Scientist: The target is DNA polymerase III subunit alpha from Staphylococcus aureus: MTEQQKFKVLADQIKISNQLDAEILNSGELTRIDVSNKNRTWEFHITLPQFLAHEDYLLFIHAIEQEFKDIANVTCRFTVTNGTNQDEHAIKYFGHCIDQTALSPKVKGQLKQKKLIMSGKVLKVMVSNDIERNHFDKACNGSLIKAFRNCGFDIDKIIFEQMIMIKNKT

The starting minibinder is: RRFRFFIRLVVDPDGDNTTIYLGSSSGRFDPEYYARILEEMERYLDGPLVAFLRRLIAVEEEVEEEEEEEEEEEEE

Backbone model:
Amino acid sequence: MTEQQKFKVLADQIKISNQLDAEILNSGELTRIDVSNKNRTWEFHITLPQFLAHEDYLLFIHAIEQEFKDIANVTCRFTVTNGTNQDEHAIKYFGHCIDQTALSPKVKGQLKQKKLIMSGKVLKVMVSNDIERNHFDKACNGSLIKAFRNCGFDIDKIIFEQMIMIKNKT
Amino acid sequence: RRFRFFIRLVVDPDGDNTTIYLGSSSGRFDPEYYARILEEMERYLDGPLVAFLRRLIAVEEEVEEEEEEEEEEEEE
Repeated sequence: MTEQQKFKVLADQIKISNQLDAEILNSGELTRIDVSNKNRTWEFHITLPQFLAHEDYLLFIHAIEQEFKDIANVTCRFTVTNGTNQDEHAIKYFGHCIDQTALSPKVKGQLKQKKLIMSGKVLKVMVSNDIERNHFDKACNGSLIKAFRNCGFDIDKIIFEQMIMIKNKT
Repeated sequence: RRFRFFIRLVVDPDGDNTTIYLGSSSGRFDPEYYARILEEMERYLDGPLVAFLRRLIAVEEEVEEEEEEEEEEEEE
């Protein structure tokens, strides 16, 4: 009778229910589907009580894409209601979020090696110098923040911050 | 009669974009309402998506039928 049962029906249809934590399966909500016939795109809006483990997230988006392949381009937009510990999840999701950007494979590879620190609603990407900072900030800040938000992260901004090395030992 | 807002379609004037709201309401299951919604789904949406939405409606219908049977079995 609730949005929670609708999510469970979706999970059953795409055959992912056995991979999901019981709390997610029973409390997840499918709230909205946006359909563009011209673009052949369906966007599923899903609210979860907590983050999917990153491997379960990948299995979910793969499964829903496979269910409707050759018919529509399926995307998901997640909202997470209990986002405590999002900092731990952000580290694991980082590579996937980078892959959602239009960056070149070389730039994606460089960015995936950077250290990620989350402080409150600010996502910090540690870089080596001002050239890297300006490059990544101009190339991907907007698309990267959008990718994280689509996975359910509650972030206000992404900053690329130069790591300052302290050379003195005393 | 009360309609259950289980599924609501909002179709743009040119028929290209459809928003499908999936929500719950305090209404009773109304088969006539869902029959109209199914007709609109068939008109504007692809078959596999309609099939998924039909499954959602079928689950809701089964829950309503169980509730009515329980009420009839209780003291009148």

Where do they meet?

Colleague: The binder's second strand pairs with the target strand running from Leu30 to Ser36. Its second helix lies against target Lys6, Val9, Leu10, Trp42 and Ile71. All structures and binding effects here are computed estimates that experiments would have to confirm.

Scientist: The first trial is L22D/S24K/E60F. Binder Leu22 packs against target Lys6, Leu30, Thr31 and Ile33, Ser24 grazes target Thr2 and Glu3, and Glu60 touches target Met1. What happens?

Colleague: It is predicted to bind far worse, with no reliable pose. Burying aspartate in leucine's greasy spot is a plausible cause.

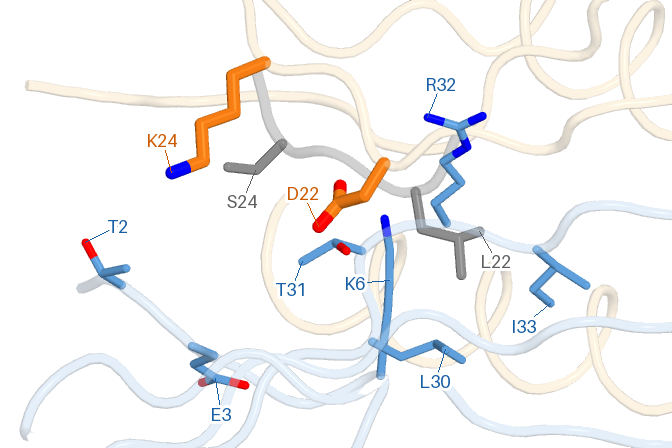
L22D and S24K near target Glu3, Lys6, Leu30 and Ile33, with old side chains gray, new ones orange and target residues blue. Throughout, dashed lines are the polar contacts of just the one model drawn; the discussion ignores those that don't recur across predictions.

Scientist: And T18V/S25K/D46P? Binder Thr18 pairs backbones with target Val35, Ser25 has no steady partner, and Asp46 rests on target Trp42 and Ile71.

Colleague: This scores above the start and becomes the running best. Val18 keeps the pairing, Lys25 stays free, and Pro46 retains Trp42. Valine suits strands, and proline removes a charge beside a hydrophobic patch, so either might help.

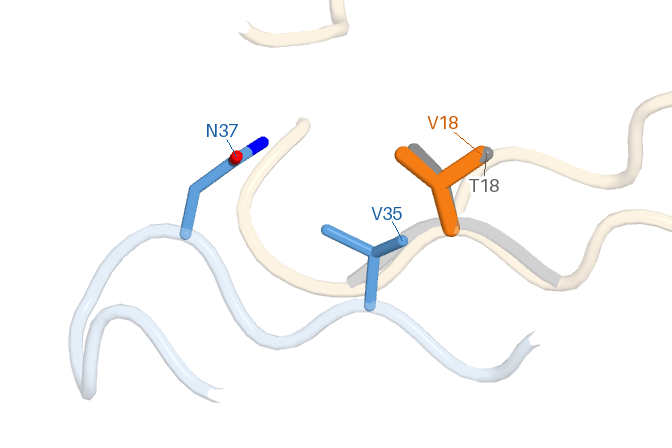
T18V beside target Val35 and Asn37.

Scientist: What about V18A/R55V/L56S? Binder Val18 pairs with target Val35, Arg55 and Leu56 touch target Val9, and Leu56 also meets target Lys6.

Colleague: Expect a much weaker binder. The pairing survives and Val55 still meets Val9, but Ser56 loses it. Reduced hydrophobic cover and alanine's poorer strand preference may both matter.

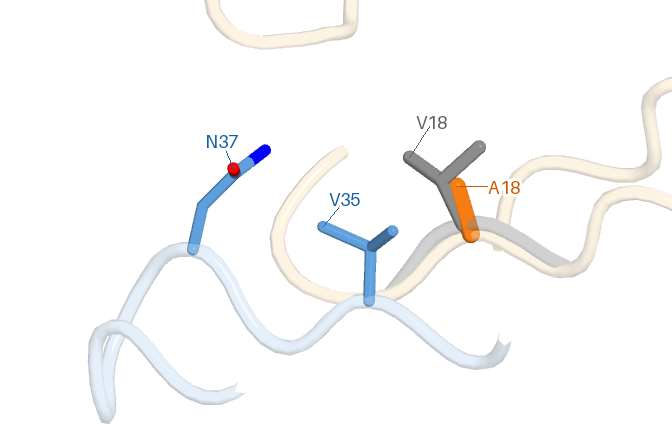
V18A beside target Val35 and Asn37.

Scientist: In G15D/L45I/E60L, binder Gly15 starts with a backbone hydrogen bond to target Asn37, Leu45 packs on target Val35, and Glu60 now lacks a steady contact. The result?

Colleague: It scores below the running best. Leu60 reaches target Thr2, but Asp15 loses the bond and Ile45 leaves Val35. The loops may need glycine's flexibility and leucine's shape.

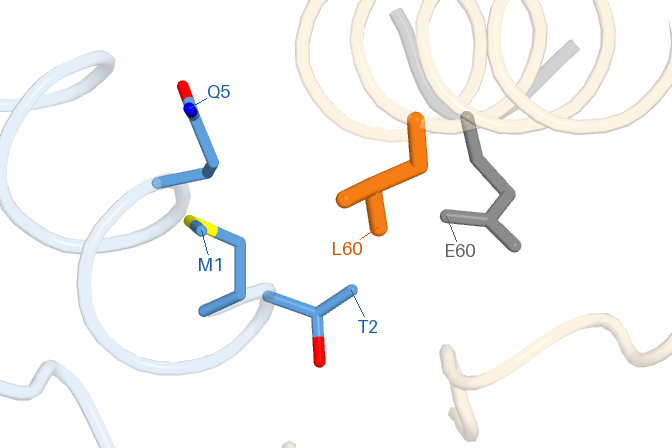
E60L near target Met1, Thr2 and Gln5.

Scientist: How does I37L/R54K/E60Q fare? None of those binder residues steadily touches the target.

Colleague: It scores about level, so the running best stays. Gln60 meets target Thr2 and the other two remain free. These mild, peripheral substitutions seem tolerated.

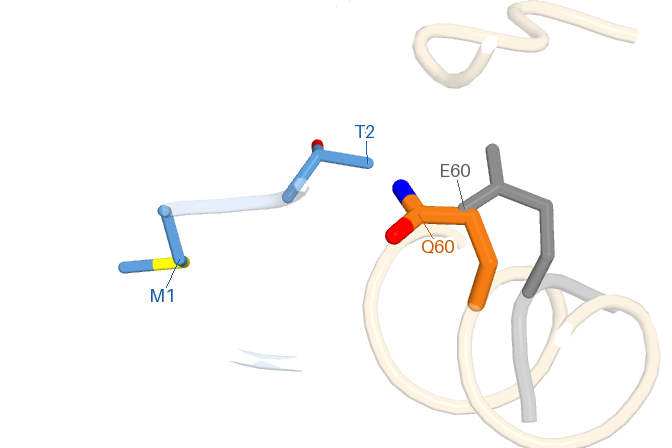
E60Q near target Met1 and Thr2.

Scientist: Take L22Q/G23Q/L56Q. Binder Leu22 reaches target Ile33, Gly23's backbone bonds to target Lys6, and Leu56 covers target Lys6 and Val9.

Colleague: That is predicted to bind worse. Gln22 keeps the strand pairing but loses Ile33, and Gln23 loses its bond. Gln56 bonds to the Lys6 backbone, which probably cannot repay the lost hydrophobic packing.

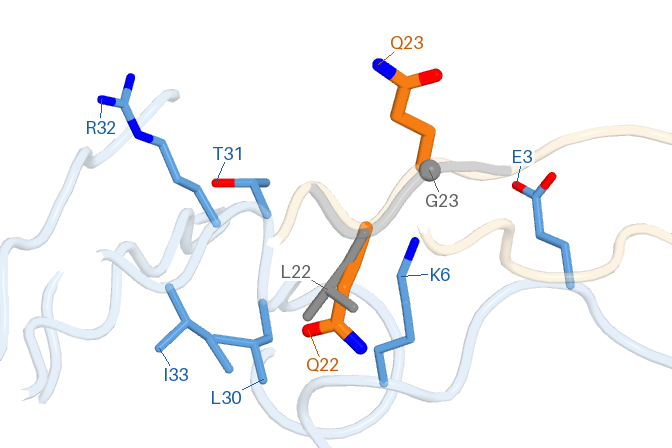
L22Q and G23Q near target Lys6, Leu30, Thr31 and Ile33.

Scientist: And V18N/L22K/L49A? Binder Val18 and Leu22 pair with target Val35 and Thr31, while Leu49 packs on target Trp42.

Colleague: It scores far below the running best, in a different pose. Asn18 and Lys22 have no steady contacts, and Ala49 meets target Ile71. Disturbing strand and helix together likely undoes the docking.

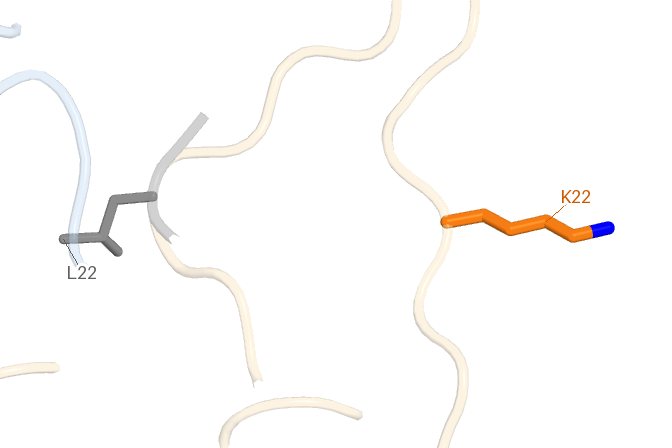
L22K with the old binder laid onto the new pose and no target residue close enough to draw.

Scientist: N17D/L22K/L49N replaces the same two leucines, plus binder Asn17, which brushes target Val35 and Ser36. What follows?

Colleague: A much weaker binder is expected, again differently docked. Asp17 and Lys22 are out of contact, and Asn49 touches target Phe68. Val18 is intact here, so suspicion falls on the leucines.

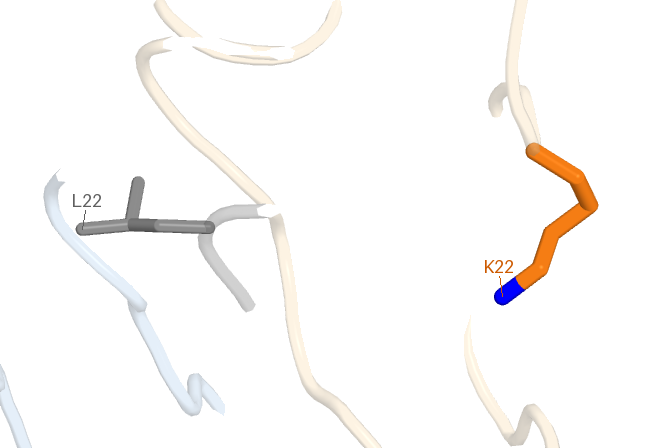
L22K, with the old binder overlaid on the new pose and no target residue near enough to show.

Scientist: What of F6Y/L45F/L49R? These binder residues rest on target Lys6, Val35 and Trp42, respectively.

Colleague: The variant is predicted to bind far worse. Tyr6 only grazes Lys6, while Phe45 keeps Val35. Arg49 leaves Trp42 and lies near target Arg40, so lost packing may be compounded by charge repulsion.

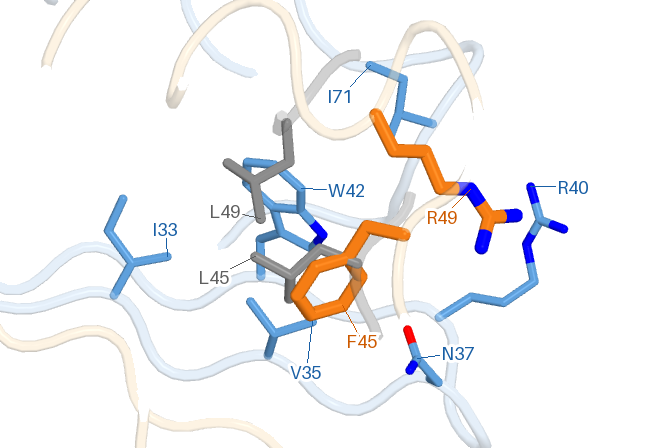
L49R and L45F near target Val35, Arg40, Trp42 and Ile71.

Scientist: And F6L/K25T/V59K? Binder Phe6 touches target Lys6, Lys25 is free, and Val59 skims target Val9.

Colleague: Predicted binding is essentially unchanged, and the running best stands. Leu6 and Thr25 make no steady contact, while Lys59 packs on Val9. Phe6's contact looks dispensable.

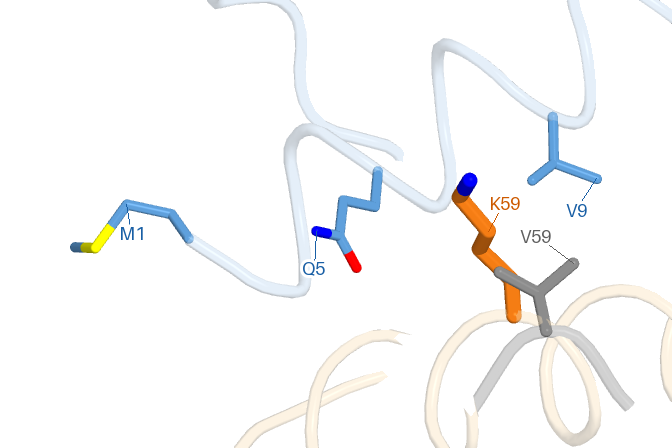
V59K near target Met1, Gln5 and Val9.

Scientist: Consider I20F/K25M/L45Y. Binder Ile20 pairs with and packs on target Ile33, Lys25 has no partner, and Leu45 meets target Val35.

Colleague: It scores far below the running best. Phe20 keeps Ile33 and Met25 stays free. Tyr45 adds a hydrogen bond to target Asn37, but binder Gly15 and Tyr44 lose theirs. The rings may crowd the interface.

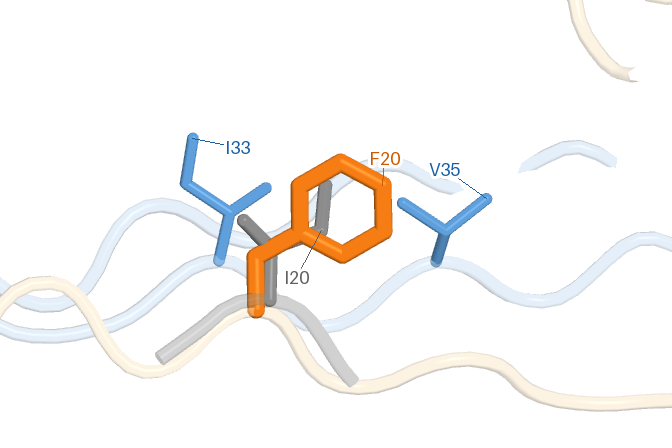
I20F beside target Ile33 and Val35.

Scientist: How about L22F/P48F/E60H? Binder Leu22 sits against target Leu30 and Ile33, Pro48 touches target Ile71, and Glu60 is free.

Colleague: It is expected to be a weaker binder. Both phenylalanines keep the old contacts, Phe22 adds target Arg32, and His60 stays free. The contacts don't explain the drop.

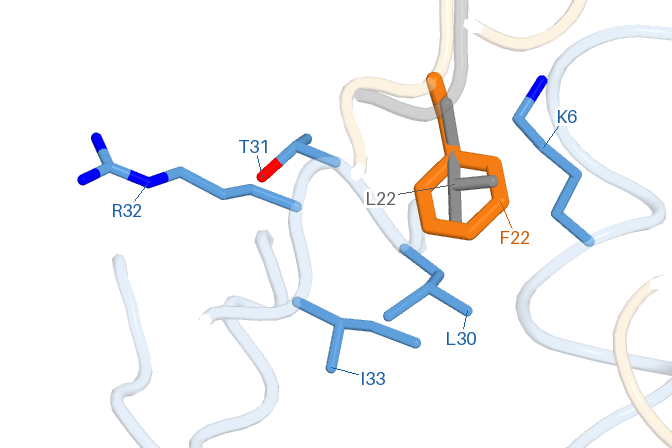
L22F among target Lys6, Leu30, Thr31, Arg32 and Ile33.

Scientist: And F52D/L56V/V59Y? Binder Phe52 packs on target Val9, Leu10, Gln13 and Leu30. Leu56 covers target Lys6 and Val9, which Val59 skims.

Colleague: It is predicted to bind far worse, and no dependable pose emerges. Putting a charge where the ring fills a largely hydrophobic pocket is the likeliest reason.

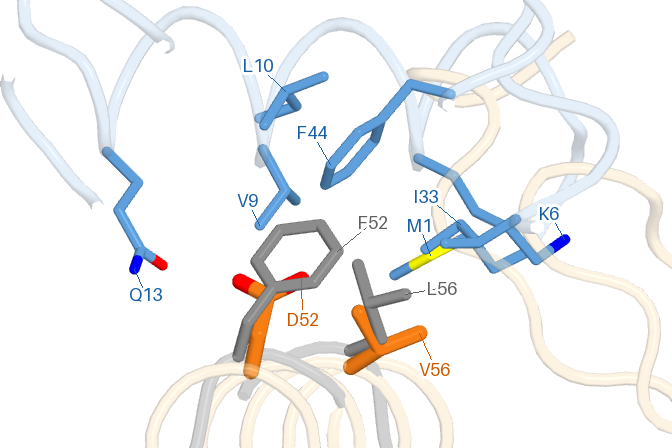
F52D and L56V, laid onto the earlier design's pose, near target Lys6, Val9, Leu10 and Gln13.

Scientist: What does I20F/L49K/V59P do? The old binder residues meet target Ile33, Trp42 and, lightly, Val9.

Colleague: The pose shifts, and it scores far below the running best. Phe20 keeps only backbone pairing, Lys49 trades Trp42 for target Ile71, and Pro59 loses contact. Lost packing could be responsible, as could proline within a helix.

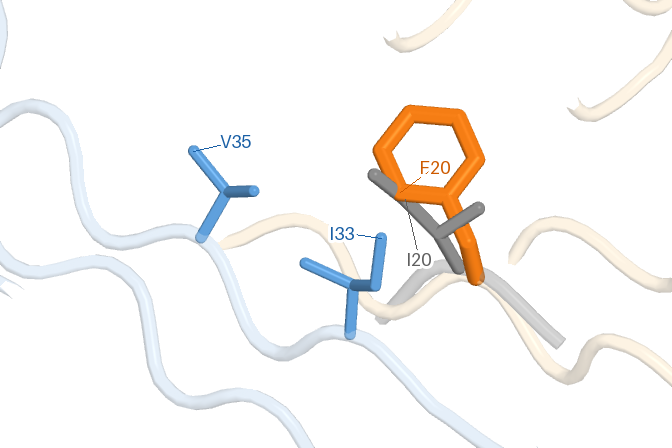
I20F next to target Ile33 and Val35.

Scientist: Take S24N/P48Y/L56T. Binder Ser24 now hydrogen-bonds to target Glu3, Pro48 touches target Ile71, and Leu56 meets target Lys6 and Val9.

Colleague: Expect a weaker binder, although Tyr48 adds target Phe68 and a bond to target Glu67. Asn24 touches Glu3 without bonding. Thr56 keeps both partners but, being smaller and more polar, may cover them poorly.

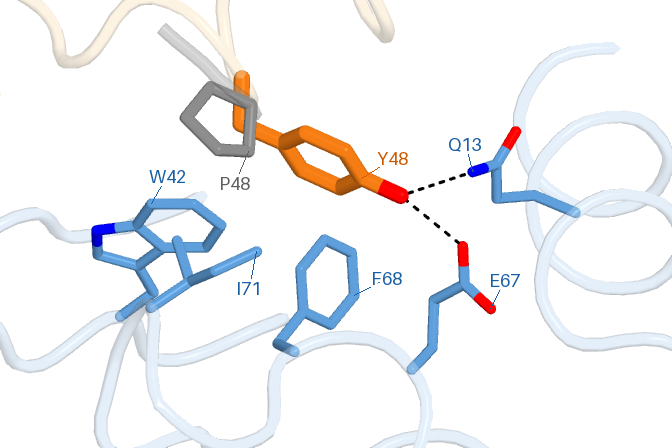
P48Y near target Trp42, Glu67, Phe68 and Ile71.

Scientist: And N17F/P48I/V59W? Binder Asn17 brushes target Val35 and Ser36, Pro48 rests on target Ile71, and Val59 grazes target Val9.

Colleague: It is predicted to bind worse. Phe17, Ile48 and Trp59 pack on target Ser36, Phe68 and Gln4, respectively, but binder Gly23 loses its bond to target Lys6. Proline may suit the helix's start better than bulkier residues.

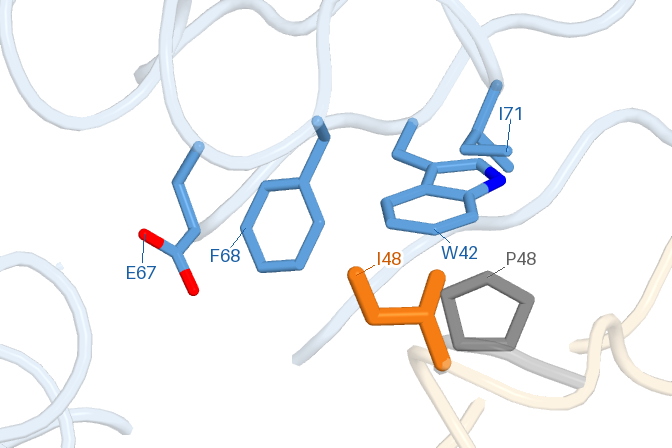
P48I near target Trp42, Phe68 and Ile71.

Scientist: What about N17H/F52W/V59Y? Binder Asn17 and Val59 have those same light contacts, and Phe52 fills the pocket by target Val9 and Leu10.

Colleague: This scores below the running best. His17 meets target Ser36, and Tyr59 target Gln5 and Val9. Trp52 gains target Ile33, Phe44 and a bond to Gln13, yet loses Val9. It may be too large.

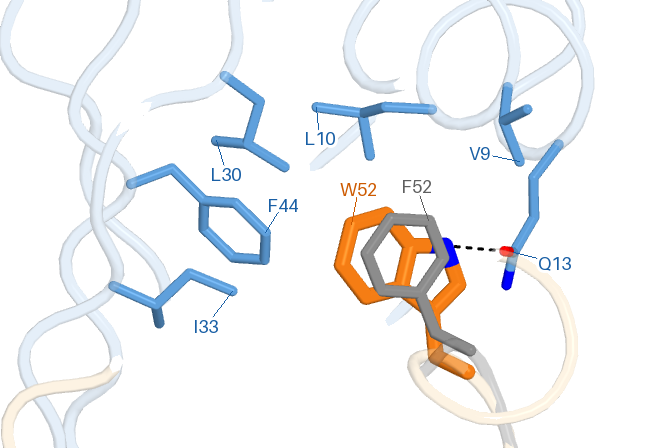
F52W among target Val9, Leu10, Gln13, Leu30, Ile33 and Phe44.

Scientist: And F5L/A51G/L53N? Binder Phe5 and Ala51 have no steady contacts, and Leu53 just brushes target Ile33.

Colleague: It is predicted to bind better and becomes the running best. Leu5 takes over target Lys6 from binder Phe6, while Gly51 and Asn53 are free. Binder Leu49 and Phe52 now reach Ile33, suggesting a snugger helix fit, though no single substitution can be credited.

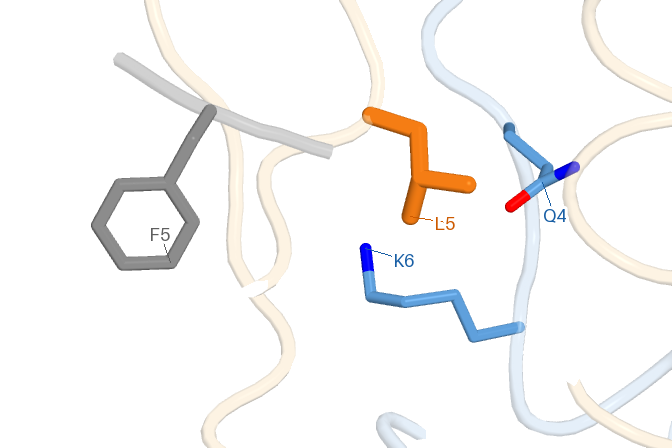
F5L near target Gln4 and Lys6, with the old binder laid onto the new pose.

Scientist: Which design is best overall?

Colleague: That one, which carries F5L/T18V/S25K/D46P/A51G/L53N, scores above the start and has a confidently predicted interface: RRFRLFIRLVVDPDGDNVTIYLGSKSGRFDPEYYARILEEMERYLPGPLVGFNRRLIAVEEEVEEEEEEEEEEEEE

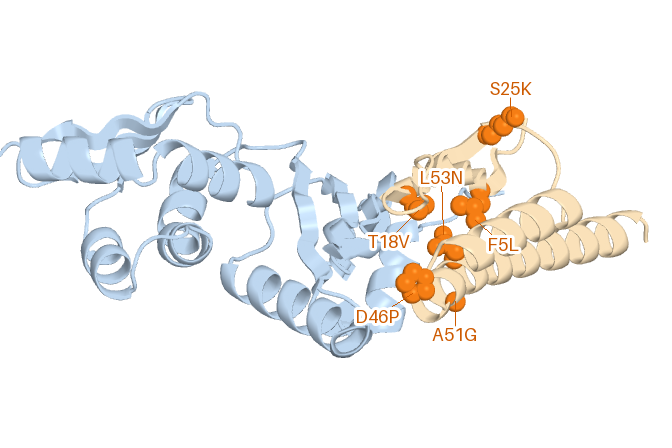
The final complex, with the target pale blue, the binder pale orange and side chains that differ from the start as orange spheres.

Scientist: So what does this target want?

Colleague: The predictions favor a strand pairing binder Val18, Ile20 and Leu22 with target Val35, Ile33 and Thr31, with backbone bonds from the binder's loop to target Asn37. They favor medium aliphatic side chains on that strand, leucine at binder positions 45, 49 and 56 against target Val35, Trp42 and Val9, and phenylalanine at 52 beside target Leu10 and Leu30. Prolines at binder 46 and 48 suit the Trp42 and Ile71 patch.

Since substitutions come in groups, individual preferences are inferences. Still, the predictions argue against charged or polar residues at binder 22, 49, 52 and 56, and against larger rings at 20, 22, 45, 48 and 52, even when they add contacts.